Side-chain changes in an antibody Fv modelled against TOM20

The antibody covers a largely helical surface of TOM20, the mitochondrial import receptor subunit, where hydrophobic side chains lie among glutamines and short loops. Structures and binding effects here are inferred by computation, and none has been observed experimentally.

Target sequence: MIGLPDLKDVEAVQKFFLEEVQLGEELLARGDYEKGVDHLSNAVSVCGQPQQLLQVLQQTLPHPVFQMLIQRLPAVRQRFLAGMTAQNLVEDDVE

Starting antibody: VH: QVQLQQSGAELSKPGASVKMSCKASGYAFAIFPTHWIKQRPGQGLEWIGYIDPWDGNAEYNQNFKDKATLTADKSSSTAYMELSSLTSEDSAVYYCARLGLSSGYWGQGTTLTVSS VL: DIQLTQSPSSLAVSAGDNVTMSCKSSQSFVDEFLGLSPLAWYQQKPGQSPKLLIYWGSIRASGVPDRFTGSGSGTDFTLTISRVQVEDLAIYYCHQQIGGTTFGGGTKLEIK

Folding the sequences together gives this model.
């Protein structure tokens, strides 16, 4: 289980977002930029309009760390799409 | 605990330069930009720029490009700001800060007085 | 670069009053899905460094009393202080990092 919130519950998604942002910053502050970037990528992946968050991250992070985040986003989003499909099984139209 | 310890008060003459410091502790200094903010007496907060200690690159407010020079020394976890060609308009308190998504840590400020 | 305009520039109230101050941005911050905006509020008491009060538009920083409430979306943001205390005498600044790094002009709160 990848720890996804109930994606239909906006308050649960907000809580997940805030927790991932905070944990990402804490890990970065400890020098664990690999794990920090992974958590920030999770936060970006649940945004409806992530462009503003990416603008903030671009201003807040060193350029190489921001590029690492950008490079990881496709894989993280693929993981979230797979989780969204599992949560939305009732909409399976192949039946 | 995160701390930003700034250098002491400066008294300078017009036309001189001054270099002040901001020593960080309690976090991975190289990962976060250090921001600098000016506040003249009775005035608001004015962003000067930031220094990225990872690669030494700085970004500046247009109004400070010819006034301020921002540098960092990763080995000492210290950010520096040099102000050149001082005038009375440079008399202010100068803060360094780590401005994060969910956090904001500020130094205690360095007071610069420029007098003839 | 995004400009932040605060109003009023100053206000004076009695202890126990509720106060509201405004921050308007030149560009929208809204993530309509999450309802969060990357806007911060800082409190600066006389002779002190600014301290973070509110981040993400509405989330109180650690140790901030719940009488401080951040709200708003889009271009219009509000800081509300209920039951103002004498120690709330300060200048309040909004802050953003989406388009450049900017602070609002500040709202000075005085207690009569």
């Amino acid at each position: 289980m990848i720890g996804l919130p109930d994606l239909k519950d906006v308050e649960a998604v907000q809580k997940f977002f805030l927790e991932e942002v905070q944990l990402g910053e804490e890990l970065l502050a400890r020098g664990d930029y690999e794990k920090g970037v992974d958590h920030l990528s999770n936060a970006v992946s649940v945004c409806g309009q992530p462009q503003q968050l990416l603008q903030v991250l671009q201003q807040t992070l060193p350029h190489p760390v921001f590029q690492m985040l950008i490079q990881r986003l496709p894989a993280v989003r693929q993981r979230f799409l797979a989780g969204m499909t599992a949560q939305n099984l009732v909409e399976d139209d192949v039946e | 605990q995160v701390q930003l310890q700034q250098s002491g008060a400066e008294l300078s003459k017009p036309g001189a330069s001054v270099k002040m410091s901001c020593k960080a502790s309690g976090y991975a200094f190289a990962i976060f930009p250090t921001h600098w903010i000016k506040q003249r007496p009775g005035q608001g907060l004015e962003w000067i720029g930031y220094i990225d200690p990872w690669d030494g690159n700085a970004e500046y407010n247009q109004n400070f490009k010819d006034k301020a020079t921002l540098t960092a020394d990763k080995s000492s976890s210290t950010a520096y700001m040099e102000l050149s060609s001082l005038t009375s308009e440079d008399s202010a308190v100068y803060y360094c800060a780590r401005l994060g998504l969910s956090s904001g840590y500020w130094g205690q400020g360095t007071t610069l007085t420029v007098s003839s | 670069d995004i400009q932040l305009t605060q109003s009023p520039s100053s206000l004076a109230v009695s202890a126990g009053d509720n106060v509201t101050m405004s921050c308007k941005s030149s560009q929208s911050f809204v993530d309509e899905f999450l309802g969060l905006s990357p806007l911060a509020w800082y409190q600066q008491k006389p002779g002190q460094s600014p301290k973070l009060l509110i981040y993400w538009g509405s989330i109180r920083a650690s140790g901030v009393p719940d009488r401080f409430t951040g709200s708003g979306s889009g271009t219009d943001f509000t800081l509300t202080i209920s039951r103002v205390q004498v120690e709330d005498l300060a200048i309040y600044y909004c802050h953003q990092q989406i388009g450049g790094t900017t602070f609002g002009g500040g709202t000075k709160l005085e207690i009569k």

Numbering is sequential along each chain. Antibody residues are labelled heavy-chain or light-chain, and unlabelled residues belong to TOM20. Each mutant is built from and compared with the baseline, the best design so far.

Light-chain Asp31→Asn, in CDR-L1, neutralizes a residue that lies against Cys47 and hydrogen-bonds to the Gly48 backbone. Predicted binding is unchanged, and the starting design remains the baseline. The asparagine only grazes Gln52, suggesting that the original contacts contribute little.

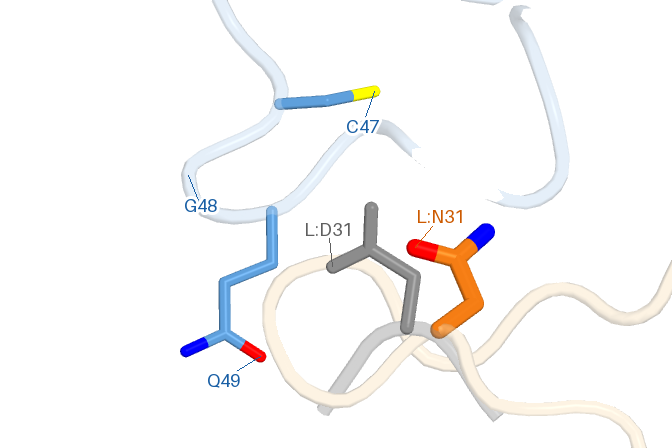
Light-chain Asp31→Asn near Cys47, Gly48 and Gln49, with the old side chain gray, the new one orange and target residues blue. Each close-up shows one of several predicted models, with close polar atoms joined by dashes; the text follows the consensus of the predictions, so the two can differ.

Heavy-chain Trp54→Asn/Ser103→Gly replaces a CDR-H2 ring covering Tyr33, Pro62, Pro64 and Val65, and a CDR-H3 serine that brushes Glu25. The mutant is predicted to bind worse and is dropped. The asparagine only skims the prolines, and the glycine makes no lasting contact. Lost hydrophobic cover is a plausible cause, although the changes are not tested separately.

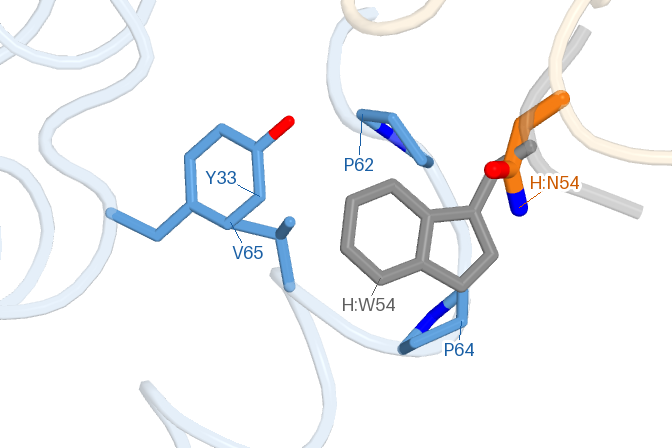
Heavy-chain Trp54→Asn beside Tyr33, Pro62, Pro64 and Val65.

Light-chain Phe33→Arg alters a CDR-L1 residue resting against Val13, Val46, Cys47 and Gly48. This mutant is predicted to bind better and becomes the baseline. The arginine retains only Gly48, but hydrogen bonds appear between the light-chain Gly35 backbone and Gln14, and between heavy-chain Ser102 and Glu25. A flexible, charged side chain may suit this edge of the site by letting the loop settle differently.

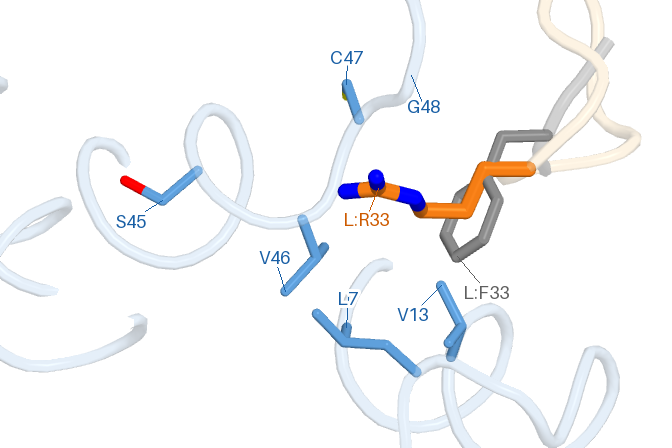
Light-chain Phe33→Arg with Leu7, Val13 and the stretch from Ser45 to Gly48.

Light-chain Glu32→Ala trims a neighboring residue that has no persistent target contact. The prediction stays level, and the baseline stands. Alanine also stays clear of the target, so the charge appears dispensable.

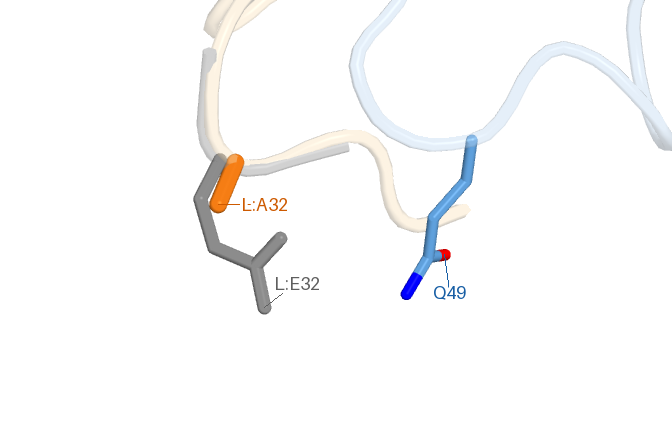
Light-chain Glu32→Ala near Gln49.

Light-chain Leu36→Asp introduces a charge where CDR-L1 meets Gln14, Phe17 and Leu18. Binding is predicted to be far worse, and the change is discarded. The aspartate loses hold of this helix, and the light-chain Gly35 bond to Gln14 disappears. A carboxylate is costly to strip of water and probably cannot replace leucine against such a nonpolar patch.

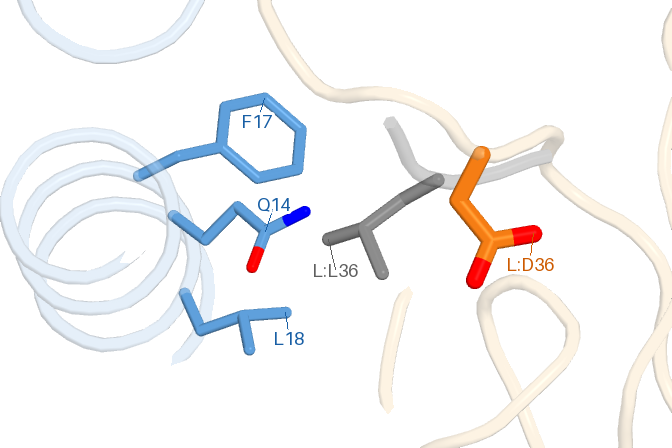
Light-chain Leu36→Asp facing Gln14, Phe17 and Leu18.

Light-chain Leu36→Thr/Ile98→Ser changes the same leucine together with a CDR-L3 isoleucine that contacts Gln52 and Gln55 and bonds through its backbone to Gln59. The pair is predicted to bind far worse and is set aside. Threonine fails to engage the helix, and serine only brushes Gln52, Gln55 and Val56. Losing the leucine could again explain the result, though the serine's share is unknown.

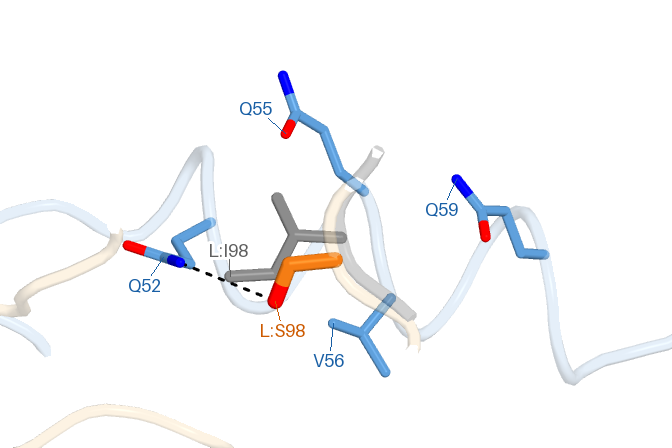
Light-chain Ile98→Ser beside Gln52, Gln55, Val56 and Gln59.

Light-chain Arg33→Ile puts a hydrophobic residue in place of the arginine lying against Gly48. The mutant is predicted to bind worse, so arginine stays. Isoleucine reaches Phe17, Cys47 and Leu53, while light-chain Asp31 leaves Gly48 and the heavy-chain Ser102 side chain releases Glu25. Like the original phenylalanine, it may gain nonpolar contact at the expense of the surrounding fit.

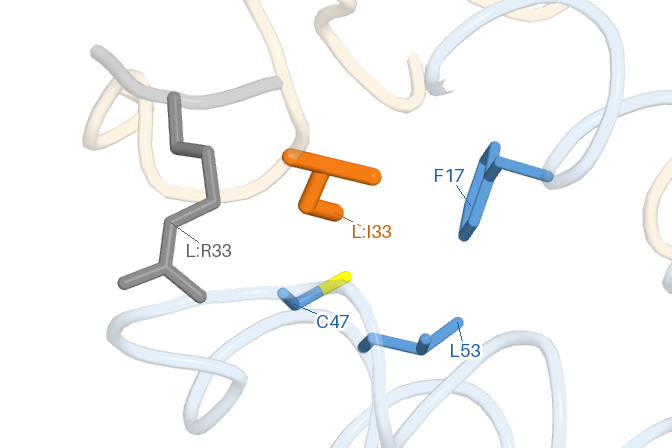
Light-chain Arg33→Ile with Phe17, Cys47 and Leu53, the old binder superimposed on the new pose.

The mutant heavy-chain Tyr50→Gln/light-chain Thr101→Tyr changes CDR-H2 and CDR-L3 residues that each graze Gln59. It is predicted to bind about as well as the baseline, which is retained. The new tyrosine lies against Gln59 and hydrogen-bonds to it, while the glutamine remains marginal. Losses elsewhere, including the heavy-chain Leu101 contact with Leu57, may offset the gain.

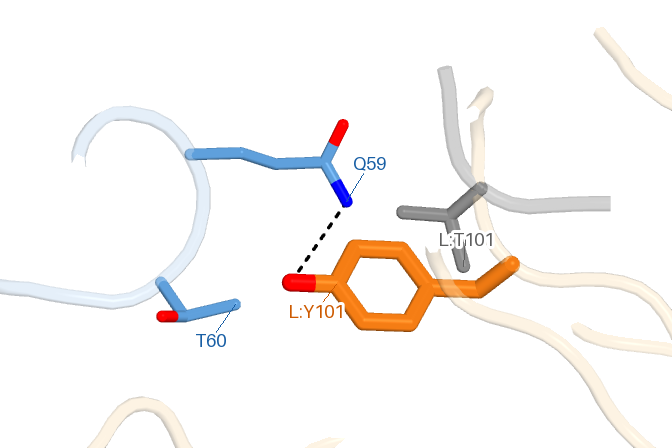
Light-chain Thr101→Tyr near Gln59 and Thr60.

Heavy-chain Gly100→His adds a side chain where CDR-H3 passes close to Glu25. Predicted binding is worse, and glycine is kept. The histidine contacts and hydrogen-bonds to Glu25 and Thr60, but light-chain bonds to Gln14 and Gln22 are lost. Bulk here may shift the antibody enough to loosen the light chain.

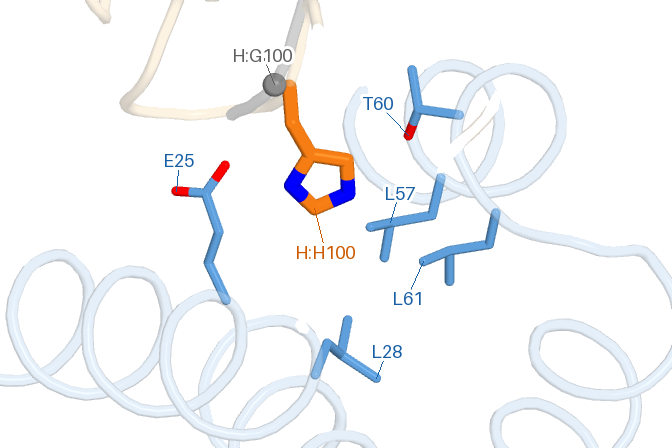
Heavy-chain Gly100→His among Glu25, Leu28, Leu57, Thr60 and Leu61.

Heavy-chain Pro33→Gln/light-chain Leu34→Arg replaces a CDR-H1 proline against Thr60 and a CDR-L1 leucine that touches Phe17 and bonds through its backbone to Gln14. No clear difference in binding is predicted, and neither change is kept. The glutamine adds a bond to the Gln59 backbone, and the arginine meets Phe17 and Cys47. Lost bonds to Gln14, Glu25 and Gln52 may cancel these gains.

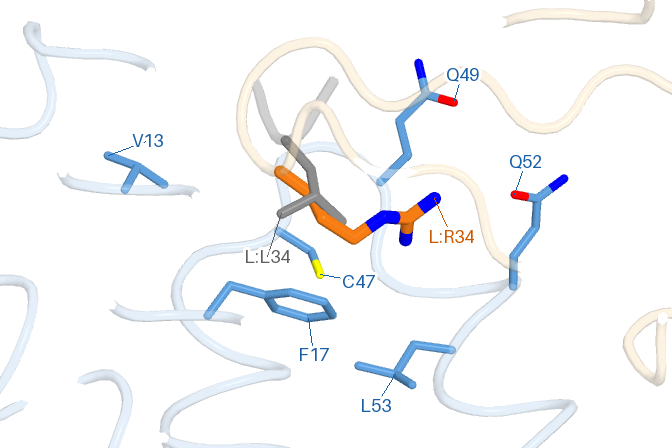
Light-chain Leu34→Arg with Val13, Phe17, Cys47, Gln49, Gln52 and Leu53.

Heavy-chain Ala30→Trp/Arg98→Thr changes a CDR-H1 residue that skims Pro62 and a CDR-H3 residue that skims Glu25 and Ala29. Predicted binding holds steady, leaving the baseline in place. The tryptophan reaches Tyr33, whereas the threonine loses touch and heavy-chain Ser103 gives up its bond to Glu25, perhaps an even trade.

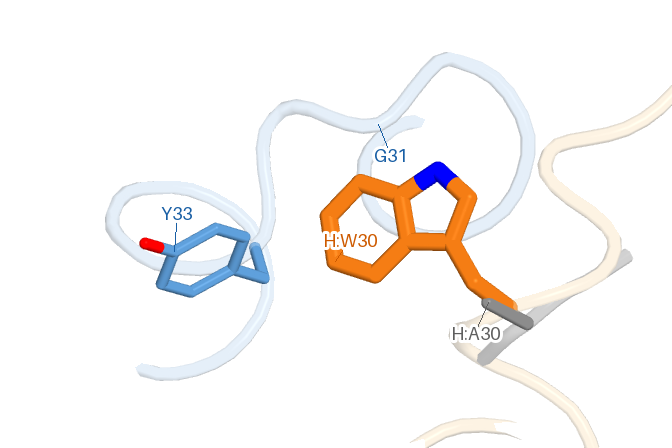
Heavy-chain Ala30→Trp beside Gly31 and Tyr33.

Heavy-chain Ile31→Trp enlarges a CDR-H1 residue seated against Leu28 and Tyr33. The larger residue is predicted to bind worse and is not adopted. It trades Leu28 for Val65, while heavy-chain Trp54 loses Tyr33 and Val65. The two bulky rings probably compete for the same space.

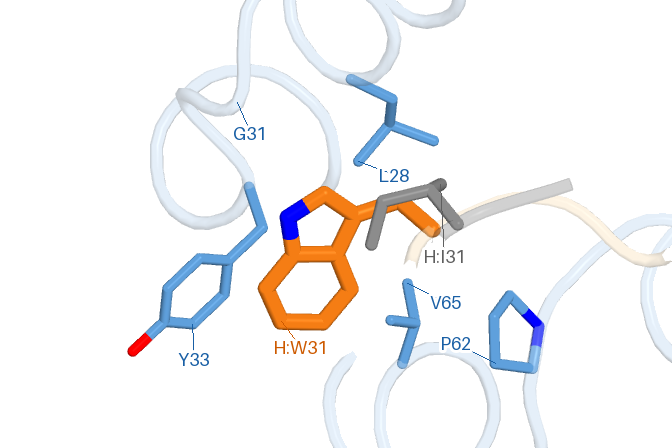
Heavy-chain Ile31→Trp among Leu28, Gly31, Tyr33, Pro62 and Val65.

Heavy-chain Phe32→Arg/Asp52→Gly removes a CDR-H1 ring lying across Glu25, Leu28 and Ala29, and a CDR-H2 acid that brushes Pro62 and His63. The mutant is predicted to bind much like the baseline and is not carried forward. The arginine only grazes Glu25, and the glycine makes no stable contact. Heavy-chain Trp54 shifts toward Thr60 and Leu61, and heavy-chain Tyr50 bonds to the Gln59 backbone, which may compensate.

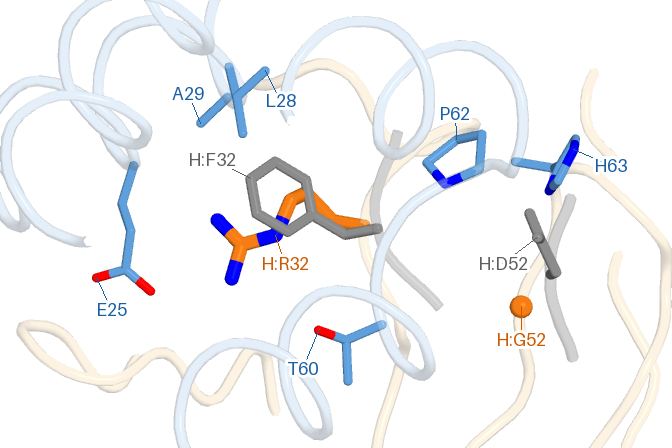
Heavy-chain Phe32→Arg/Asp52→Gly with Glu25, Leu28, Ala29, Thr60, Pro62 and His63.

Heavy-chain Pro33→Asn/Ser102→Thr changes the proline against Thr60 and a CDR-H3 serine that hydrogen-bonds to Glu25 through backbone and side chain. Together they are predicted to bind better, and both enter the baseline. The asparagine bonds to the backbone of Gln59 and Leu61, and its own backbone, which now has the amide hydrogen that proline lacks, pairs with that of Thr60. Threonine preserves the Glu25 bonds and adds contact with Val21 and Gln22, presumably through its methyl group. Either change, or both, could supply the gain.

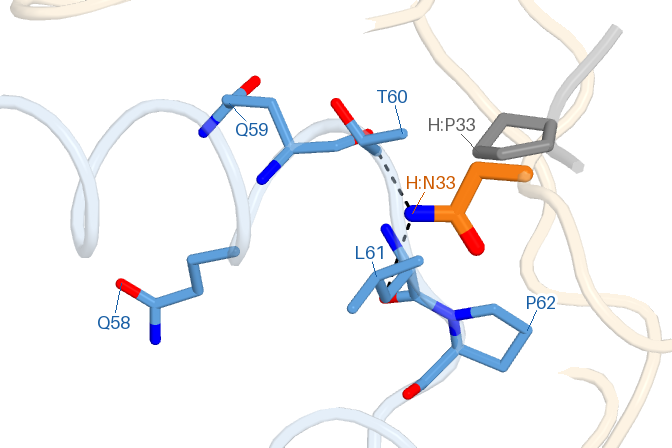
Heavy-chain Pro33→Asn along Gln58, Gln59, Thr60, Leu61 and Pro62.

Heavy-chain Tyr27→Trp/Asp55→Gly alters a CDR-H1 ring against Ala29 and a CDR-H2 residue that skims His63 and Pro64. The predicted effect is negligible, so the baseline stands. Tryptophan meets the same alanine and glycine remains at the fringe of Pro64, leaving the interface much as before.

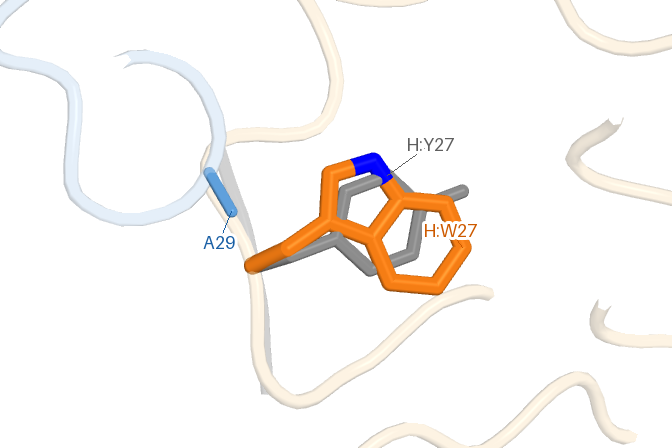
Heavy-chain Tyr27→Trp beside Ala29.

Light-chain Pro38→Gln replaces a CDR-L1 residue in faint contact with Gln52 and Val56. Binding is predicted to be similar, and proline stays. The glutamine sits more firmly against Val56, but other losses, including the light-chain Gly35 bond to Gln14, may balance this.

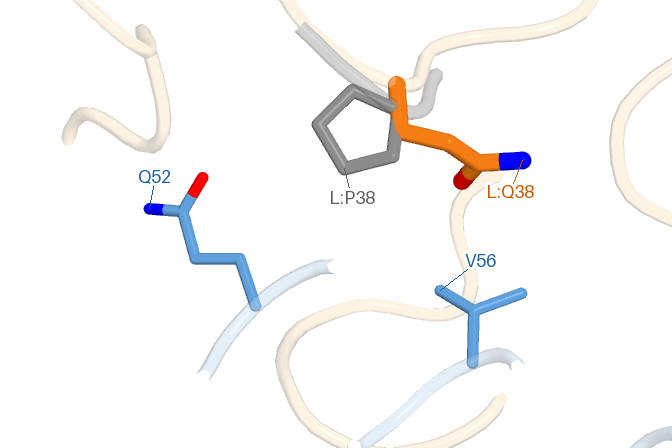
Light-chain Pro38→Gln near Gln52 and Val56.

The mutant heavy-chain Trp54→Phe/light-chain Ile98→Val shrinks the ring over Tyr33, Pro62, Pro64 and Val65 and the side chain against Gln52 and Gln55. It is predicted to bind no better or worse and is not kept. Phenylalanine still covers the prolines, valine retains Gln52, and heavy-chain Ile31 picks up Val65. Set beside the earlier asparagine and serine mutants, this suggests that smaller residues suffice if they remain hydrophobic.

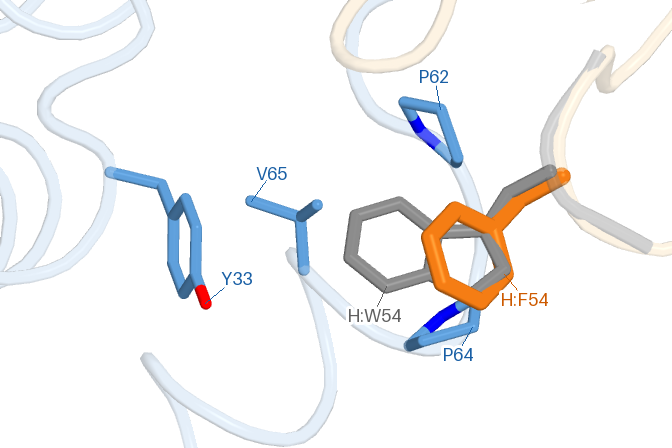
Heavy-chain Trp54→Phe beside Tyr33, Pro62, Pro64 and Val65.

The best design overall carries light-chain Phe33→Arg and heavy-chain Pro33→Asn/Ser102→Thr. It is predicted to bind far better than the starting antibody, and its interface is modelled with confidence.

Final antibody: VH: QVQLQQSGAELSKPGASVKMSCKASGYAFAIFNTHWIKQRPGQGLEWIGYIDPWDGNAEYNQNFKDKATLTADKSSSTAYMELSSLTSEDSAVYYCARLGLTSGYWGQGTTLTVSS VL: DIQLTQSPSSLAVSAGDNVTMSCKSSQSFVDERLGLSPLAWYQQKPGQSPKLLIYWGSIRASGVPDRFTGSGSGTDFTLTISRVQVEDLAIYYCHQQIGGTTFGGGTKLEIK

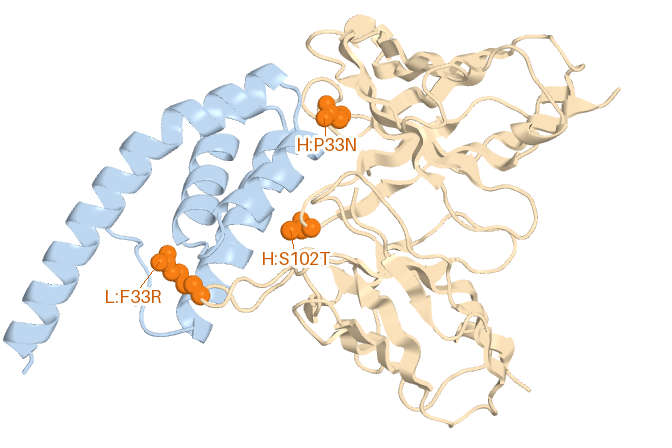
The final complex, with TOM20 pale blue, the antibody pale orange and side chains that differ from the start as orange spheres.

Against this surface, the predictions most clearly favor leucine at light-chain 36, covering Phe17 and Leu18. With less certainty, they favor an aromatic ring at heavy-chain 54 over Pro62 and Pro64. Heavy-chain Leu101, never varied, spans Val21, Leu53, Val56 and Leu57. Around these hydrophobic contacts, the favored residues are polar: arginine at light-chain 33 near Gly48 and, as a pair, asparagine at heavy-chain 33 for the backbone from Gln59 to Leu61 and threonine at heavy-chain 102 for Glu25.

The predictions argue against small polar or acidic residues at light-chain 36, phenylalanine or isoleucine at light-chain 33, and bulky rings in place of heavy-chain Gly100 or Ile31. A new contact appears useful only when the rest of the antibody stays well seated.